# A nanobody against a gammaproteobacterial Hpt domain

The surface covered by this nanobody was mostly helical. It ran from the target's N-terminal segment across a glycine-rich stretch to a neighboring helix bearing valine, tyrosine and methionine side chains. The target was an Hpt domain-containing protein from Gammaproteobacteria, and the sequence used may be just one domain of it. All structures and binding effects were predicted from computer models, and none was measured.

Target sequence: MTDRFAQLKLKYTSTFAQKKQDLKSAWENKEMTVLENGLHKLAGSSGGYGFDELSVLCYQAMKLLDGYNPDNSNQLTEVLTQIFAILEKG

Starting nanobody: EVQLVESGGGLVQTGGSLRLSCTASGSNIITYYMGWYRQVPGTQYELVAGINRFGYITYEDSVKGRFTISRDNAKNTLYLQMNSLKPEDTGMYYCAGRFPGSPEESWGQGTQVTVSS

Modelled complex:
Amino acid sequence: MTDRFAQLKLKYTSTFAQKKQDLKSAWENKEMTVLENGLHKLAGSSGGYGFDELSVLCYQAMKLLDGYNPDNSNQLTEVLTQIFAILEKG
Amino acid sequence: EVQLVESGGGLVQTGGSLRLSCTASGSNIITYYMGWYRQVPGTQYELVAGINRFGYITYEDSVKGRFTISRDNAKNTLYLQMNSLKPEDTGMYYCAGRFPGSPEESWGQGTQVTVSS
Repeated sequence: MTDRFAQLKLKYTSTFAQKKQDLKSAWENKEMTVLENGLHKLAGSSGGYGFDELSVLCYQAMKLLDGYNPDNSNQLTEVLTQIFAILEKG
Repeated sequence: EVQLVESGGGLVQTGGSLRLSCTASGSNIITYYMGWYRQVPGTQYELVAGINRFGYITYEDSVKGRFTISRDNAKNTLYLQMNSLKPEDTGMYYCAGRFPGSPEESWGQGTQVTVSS
């Protein structure tokens, strides 16, 4: 049972370093459409590999991007930091 | 305890169609994630298609455009419509999900799909 999910999870996490780099670069370069697309893909797929918290955080980041302004930039940064921590830790 | 029961597998020729069903009992189908997974004999499991609690759908690249996942909350059932089937789609198909109050995922017993050339 859990062995099936462990195999799926291991394969999926092998892509995390690249995903983190792509999202960080998009954020740092203010490429908001690229950032949103990357978050959307991660929000949709990560739950299927057992990363439910990552899926929720990516969804939250997308919602903050929809209404992005100086007043919510701290909230967005906090959520992105949590996303990057998950992607680094694996 | 949640039980998942798959049905709809069978033998079909290349280019044919099948519709898989997964009915949940013991809990509402509301979950963090529900999906269809498959194992081709001699290989590892792969995610075929899934839907998260926000309604976001994911497909494995080789099935995009041919397979469609859907769910019917009134019937507590997850579906996988499989069109344009190929021999490489042959395998045991499992429905799996994570349900509130359970630390582990629930898996069905699987349904065999065999696509002849």

Numbering is sequential along each chain and follows no antibody scheme. Every edit was made in the binder and judged against the parent sequence, meaning the best design up to that point.

At the start, the binder's CDR2 lay against target H40, A43, G44, S45, V56, Y59 and M62. Its CDR1 residue Y33 covered target G47 and G48, and R98 in CDR3 formed a salt bridge with target D52. Framework residues met target R4, F5, L8 and Y49.

## Trial 1: Y33→M + F54→P

Y33→M + F54→P greatly weakened predicted affinity. Binder M33 still covered target G47 and G48, but P54 lost the phenylalanine's hold on target V56 and Y59. Hydrogen bonds from binder T58 and R98 to the target backbone at S45 and G47 also disappeared. Proline has little reach and constrains a loop, making it a plausible cause, although neither edit was tested alone.

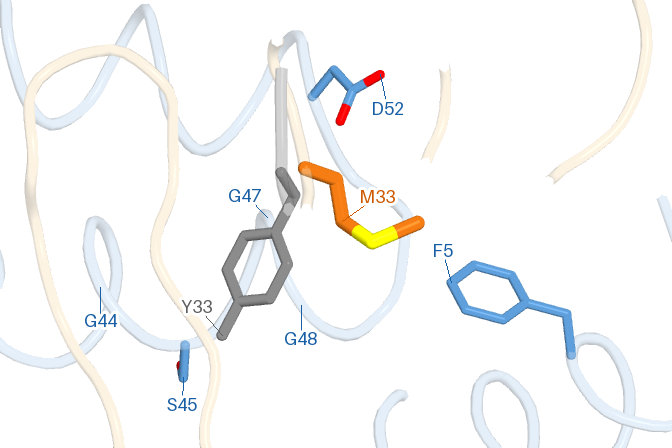
Binder Y33→M near target G47, G48 and D52, with the old side chain gray, the new one orange and target residues blue. The close-ups each come from a single predicted structure, whose polar contacts are dashed; a bond that most other predictions lack is treated as absent in the text.

## Trial 2: Y33→S

Y33→S had an unfavorable modelled effect on binding. The serine kept contact with target G47 and hydrogen-bonded to target D52, but no longer covered G48. Binder T58 also lost its hydrogen bonds to the backbone of target G44 and S45. Glycines leave the backbone exposed, and a flat ring probably suited that surface better than a small polar group.

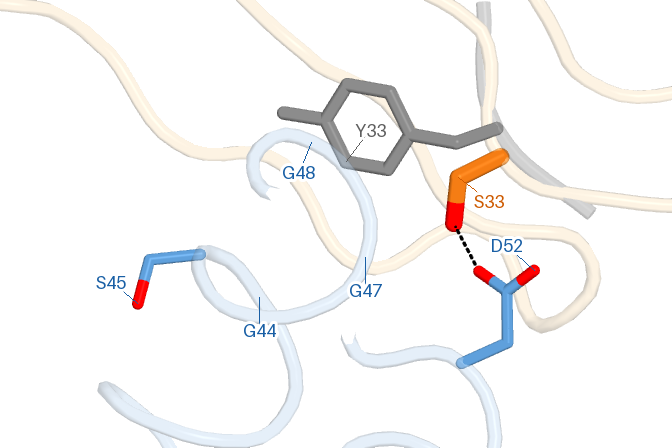
Binder Y33→S beside target G47, G48 and D52.

## Trial 3: F54→W + Y56→I + E104→D

With F54→W + Y56→I + E104→D, the binder was predicted to be tighter than the parent sequence, and all three edits were carried forward. The larger ring of W54 added target S55 to its contacts with V56 and Y59. Binder I56 kept target H40, G44 and Y59 while giving up A43 and M62. Binder D104, like the glutamate before it, only grazed the target's N-terminus. Isoleucine may have fitted more compactly than tyrosine, but this trial could not apportion the gain.

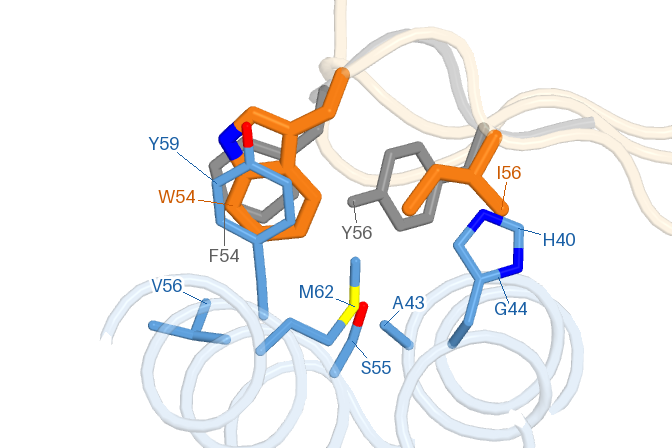
Binder Y56→I and F54→W against target H40, G44, S55, V56 and Y59.

## Trial 4: S102→L

The computed effect of S102→L on binding was neutral, and the parent sequence was kept. Neither residue at this CDR3 position made lasting contact with the target, so the added hydrophobic surface apparently had nothing to rest on.

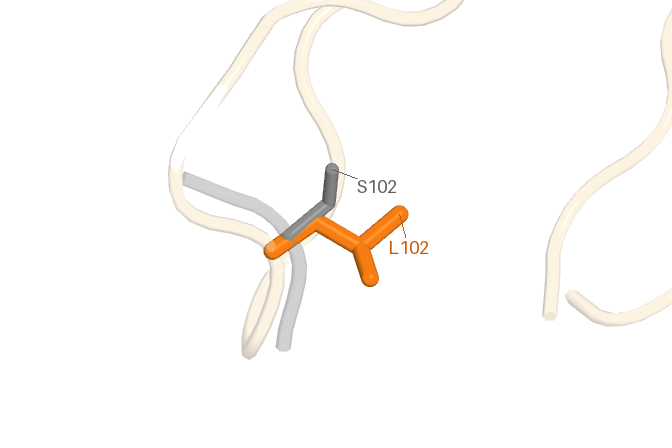
Binder S102→L, with no target residue close enough to be drawn.

## Trial 5: Y32→D

Y32→D left predicted affinity essentially unchanged and was not adopted. Binder Y32 had touched target D52 in the starting design but had no persistent contact in this parent sequence. The aspartate put a negative charge near that same acidic residue. Any repulsion seemed to cost little, perhaps because water screened it.

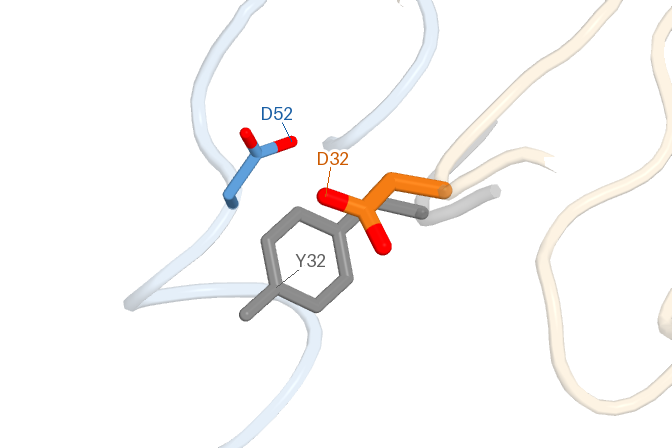
Binder Y32→D near target D52.

## Trial 6: I56→A

I56→A was strongly unfavorable for modelled binding. The isoleucine had rested against target H40, G44 and Y59, and alanine held on to none of them. This single edit suggested that the position needed enough side chain to span the space between the target's histidine and tyrosine.

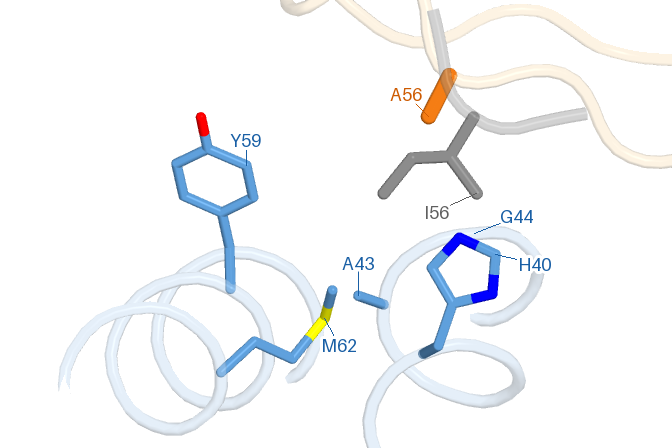
Binder I56→A facing target H40, G44 and Y59.

## Trial 7: W54→F

The W54→F variant was expected to bind about as well as the parent sequence, so W54 stayed. Phenylalanine lost target S55 but kept V56 and Y59. Either aromatic ring appeared adequate, which implied that the gain in trial 3 owed more to the other edits than to tryptophan.

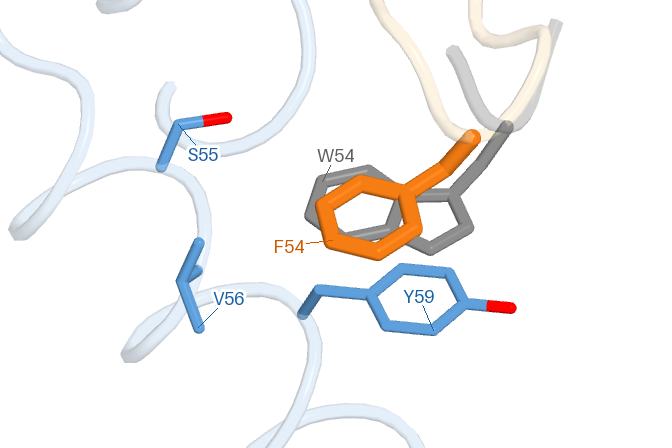
Binder W54→F beside target S55, V56 and Y59.

## Trial 8: W54→V + T58→S

The predicted effect of W54→V + T58→S was negative. Binder V54 reached only target Y59, leaving S55 and V56 uncovered. Binder S58 lay against target G44 and S45 without the threonine's hydrogen bonds to their backbone. Either the missing ring or the altered polar contacts could have been responsible.

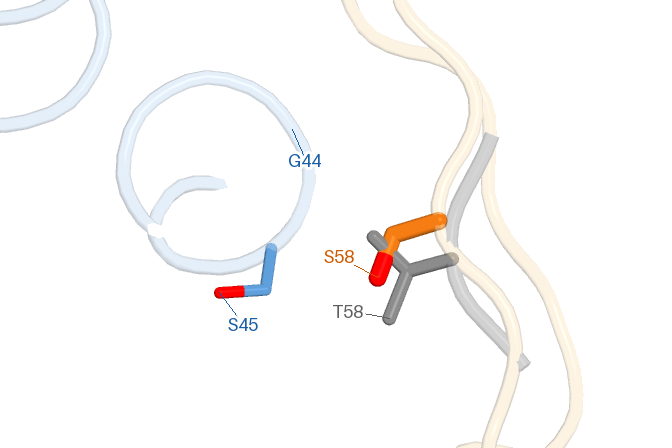
Binder T58→S next to target G44 and S45.

## Trial 9: Y33→S + I56→S + E105→R

Y33→S + I56→S + E105→R sharply lowered predicted affinity. The complex could not be modelled reliably, so the new contacts were unknown. The edits removed the binder's ring over target G47 and G48, shortened the side chain facing H40 and Y59, and reversed a charge beside F5. Y33→S had already been harmful alone, and the others may have compounded it.

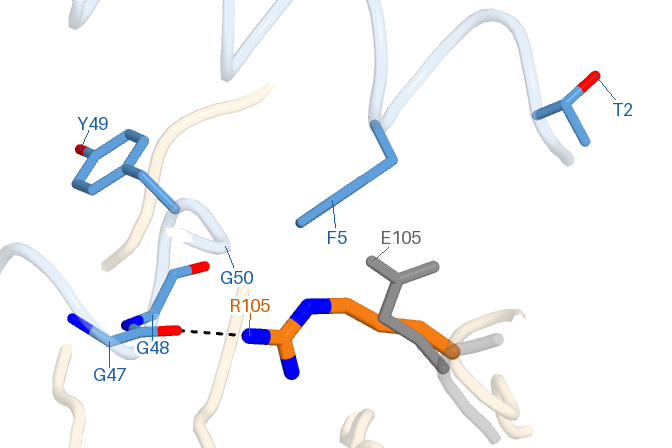
Binder E105→R with target T2, F5 and the G47 to G50 stretch.

## Trial 10: Y33→F + P103→A

Y33→F + P103→A was favorable for computed binding, and both edits entered the parent sequence. Binder F33 covered target G47 and G48 as tyrosine had, suggesting that the hydroxyl was dispensable. Position 103 in CDR3 stayed clear of the target, though removing proline could have relaxed the loop. The contacts did not explain the gain. Binder T58 even traded its hydrogen bonds to target G44 and S45 for simple packing, so those bonds were evidently not essential.

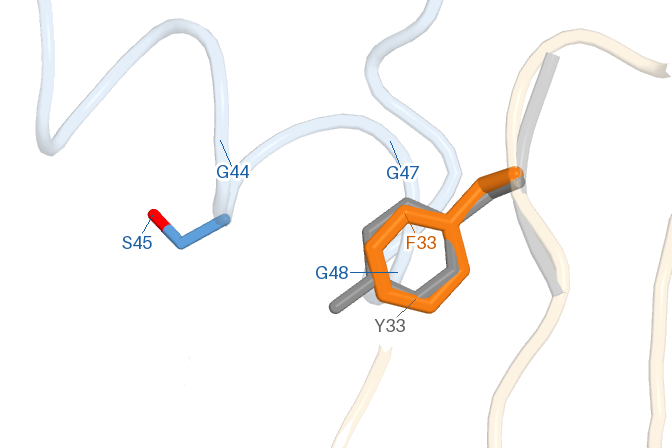
Binder Y33→F over target G47 and G48, with G44 and S45 nearby.

## Trial 11: N52→Y + W54→F + D104→F

With N52→Y + W54→F + D104→F, binding was predicted to be much looser, and no dependable arrangement of the complex emerged. In the parent sequence, binder N52 hydrogen-bonded to the backbone of target A43, and binder D104 to that of target M1. Since W54→F had been tolerated alone, suspicion fell on the bulky rings that replaced these small polar residues.

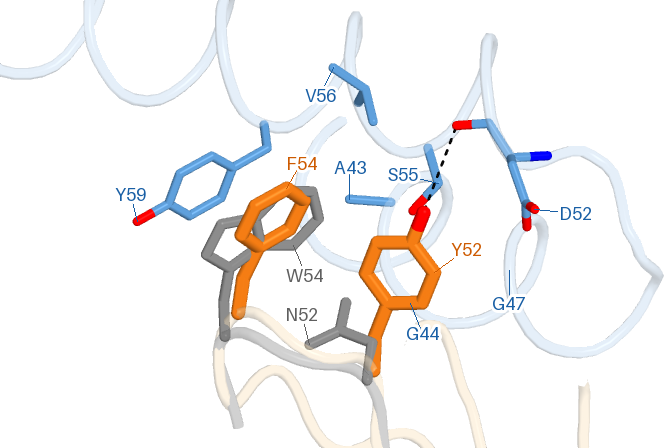
Binder N52→Y and W54→F near target A43, G44, S55, V56 and Y59.

## Trial 12: N52→V + E105→I

The modelled effect of N52→V + E105→I was strongly negative. Binder V52 touched target G44, but its side chain could not hydrogen-bond to A43. Binder I105 kept the contact with target F5, while binder Y37 lost its own and D104 lost its bond to target M1. Both ends of the interface were disturbed, so neither edit could be singled out.

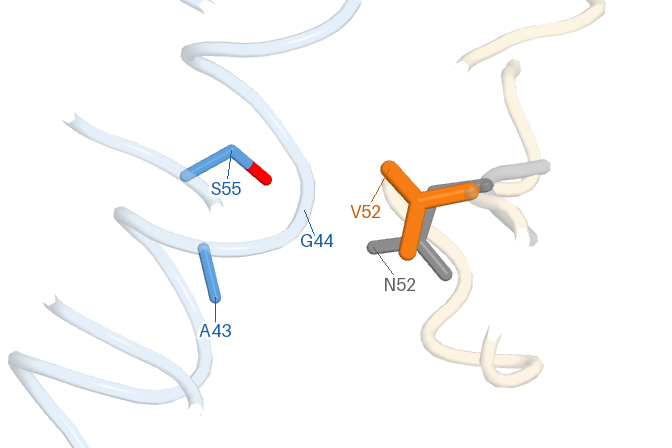
Binder N52→V near target A43, G44 and S55.

## Trial 13: Y32→V

Y32→V improved predicted affinity and was carried forward. In this parent sequence, binder Y32 leaned on target D52, whereas valine made no lasting target contact. The contacts offered no clear explanation. Smaller size alone was an unlikely reason, since aspartate had brought no gain on an earlier parent sequence. Valine may have helped shape CDR1.

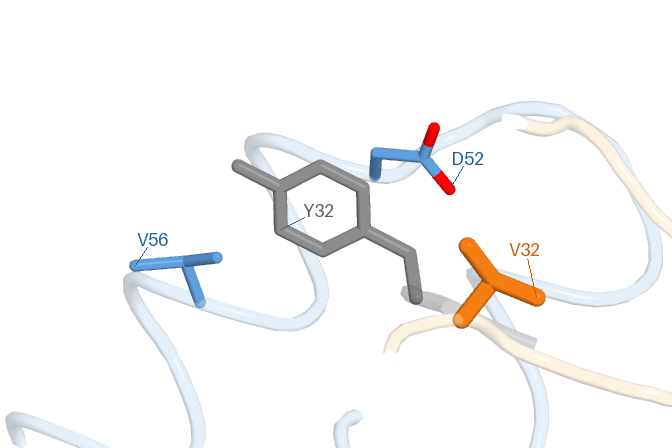
Binder Y32→V near target D52 and V56.

## Trial 14: F33→Y + E105→I

F33→Y + E105→I was highly unfavorable for computed binding. The restored tyrosine still covered target G47 and G48. Binder E105, however, had by now come to lie against target M1 and F5, hydrogen-bonding to both the backbone and side chain of T2. Isoleucine kept only F5. Losing this polar anchor was a plausible cause, though the return to tyrosine may have contributed.

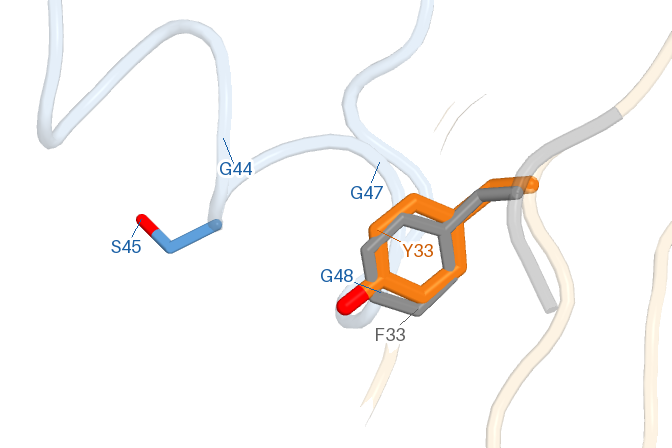
Binder F33→Y over target G47 and G48, with G44 and S45 nearby.

## Trial 15: N52→D

The N52→D variant was expected to bind more loosely than the parent sequence. The binder's new aspartate lost the hydrogen bond to the backbone of target A43 and only brushed A43, G44 and S55. Asparagine can donate a hydrogen bond to a backbone carbonyl, whereas the similarly sized, charged aspartate cannot. A need for a compact donor would also fit the results with tyrosine and valine here.

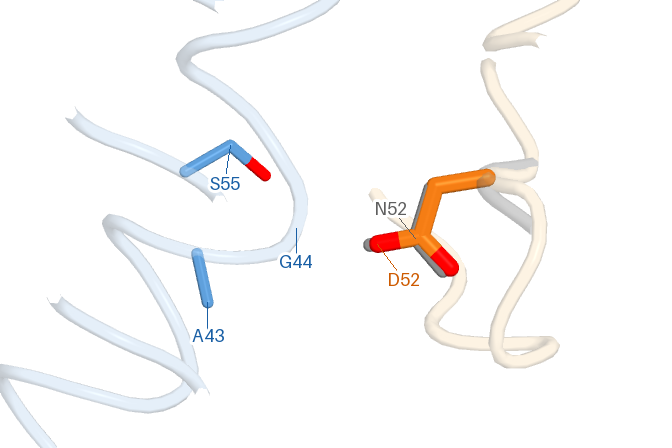
Binder N52→D near target A43, G44 and S55.

## Trial 16: S102→L

S102→L, tried on the updated parent sequence, again had a neutral predicted effect and was not kept. Both side chains remained away from the target despite the intervening edits, including the one at neighboring binder position 103.

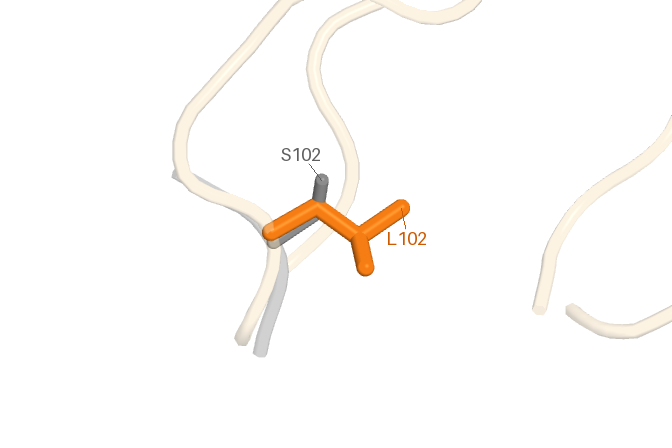
Binder S102→L, with no target residue within drawing range.

## Trial 17: I30→D

I30→D left modelled affinity about where it was, and I30 was retained. Neither residue at this CDR1 position engaged the target, which probably explained why exchanging a hydrophobic side chain for a charged one mattered so little.

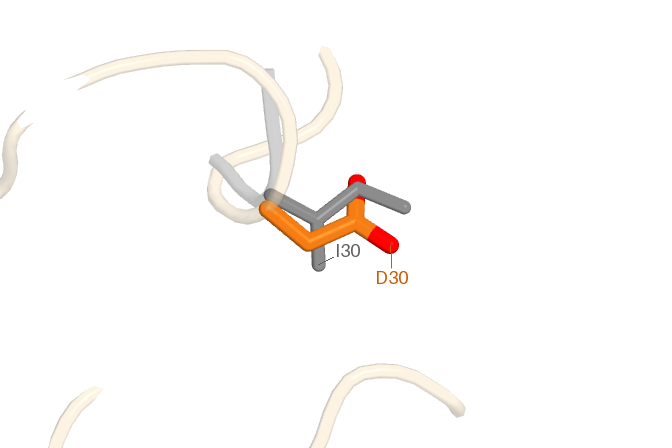
Binder I30→D, with no target residue near enough to appear.

## Trial 18: I56→S

I56→S was unfavorable for predicted binding. In this parent sequence, binder I56 contacted target H40, G44, Y59 and M62, while serine merely skimmed H40 and G44. Together with the alanine result, this pointed to a need for nonpolar bulk.

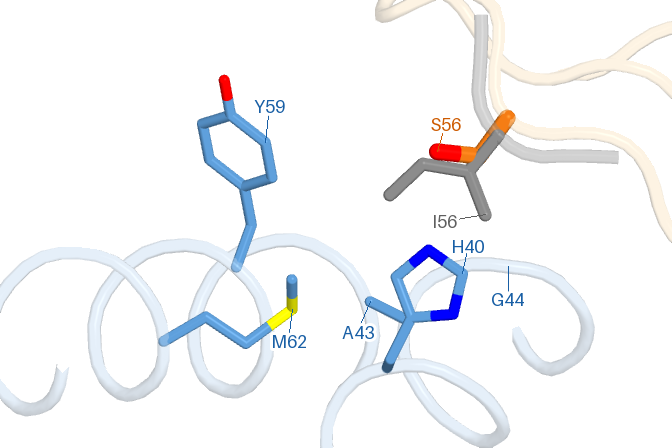
Binder I56→S facing target H40, G44, Y59 and M62.

## The resulting design

The best design came from trial 13 and carried Y32→V + Y33→F + F54→W + Y56→I + P103→A + E104→D. It was predicted to bind far better than the starting nanobody, with a confidently modelled interface.

Final nanobody: EVQLVESGGGLVQTGGSLRLSCTASGSNIITVFMGWYRQVPGTQYELVAGINRWGIITYEDSVKGRFTISRDNAKNTLYLQMNSLKPEDTGMYYCAGRFPGSADESWGQGTQVTVSS

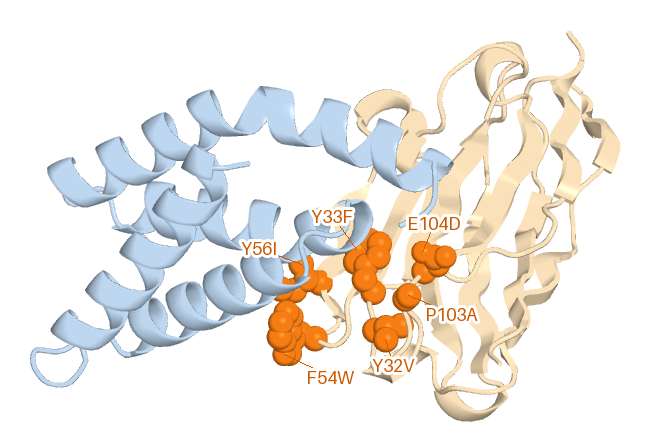
The whole final complex, with the target pale blue, the binder pale orange and side chains that differ from the start shown as orange spheres.

## What this target wants from a binder

The predictions favored a substantial hydrophobic residue such as isoleucine at binder position 56, against target H40, G44, Y59 and M62. They also favored aromatic rings at position 54, against target V56 and Y59, and at position 33, over target G47 and G48. Tryptophan and phenylalanine served equally at 54, and the best design had phenylalanine at 33. Valine was preferred at 32, for reasons that remained unclear.

Among polar contacts, the clearest computed preference was for binder N52, bonded to the backbone of target A43. Binder D104 and E105 held target M1 and T2, although the evidence for them came only from combined edits. The salt bridge from binder R98 to target D52 and the framework contacts of Y37, Y45, L47 and W107 with target R4, F5, L8 and Y49 completed the interface, but those binder residues were never varied.

The models argued against small side chains at binder positions 33 and 56 and against aspartate at 52. Less directly, they disfavored losing the ring at 54, hydrophobic residues at 52, or replacing E105. The edits tried at positions 30 and 102, which lay away from the target, brought no predicted benefit.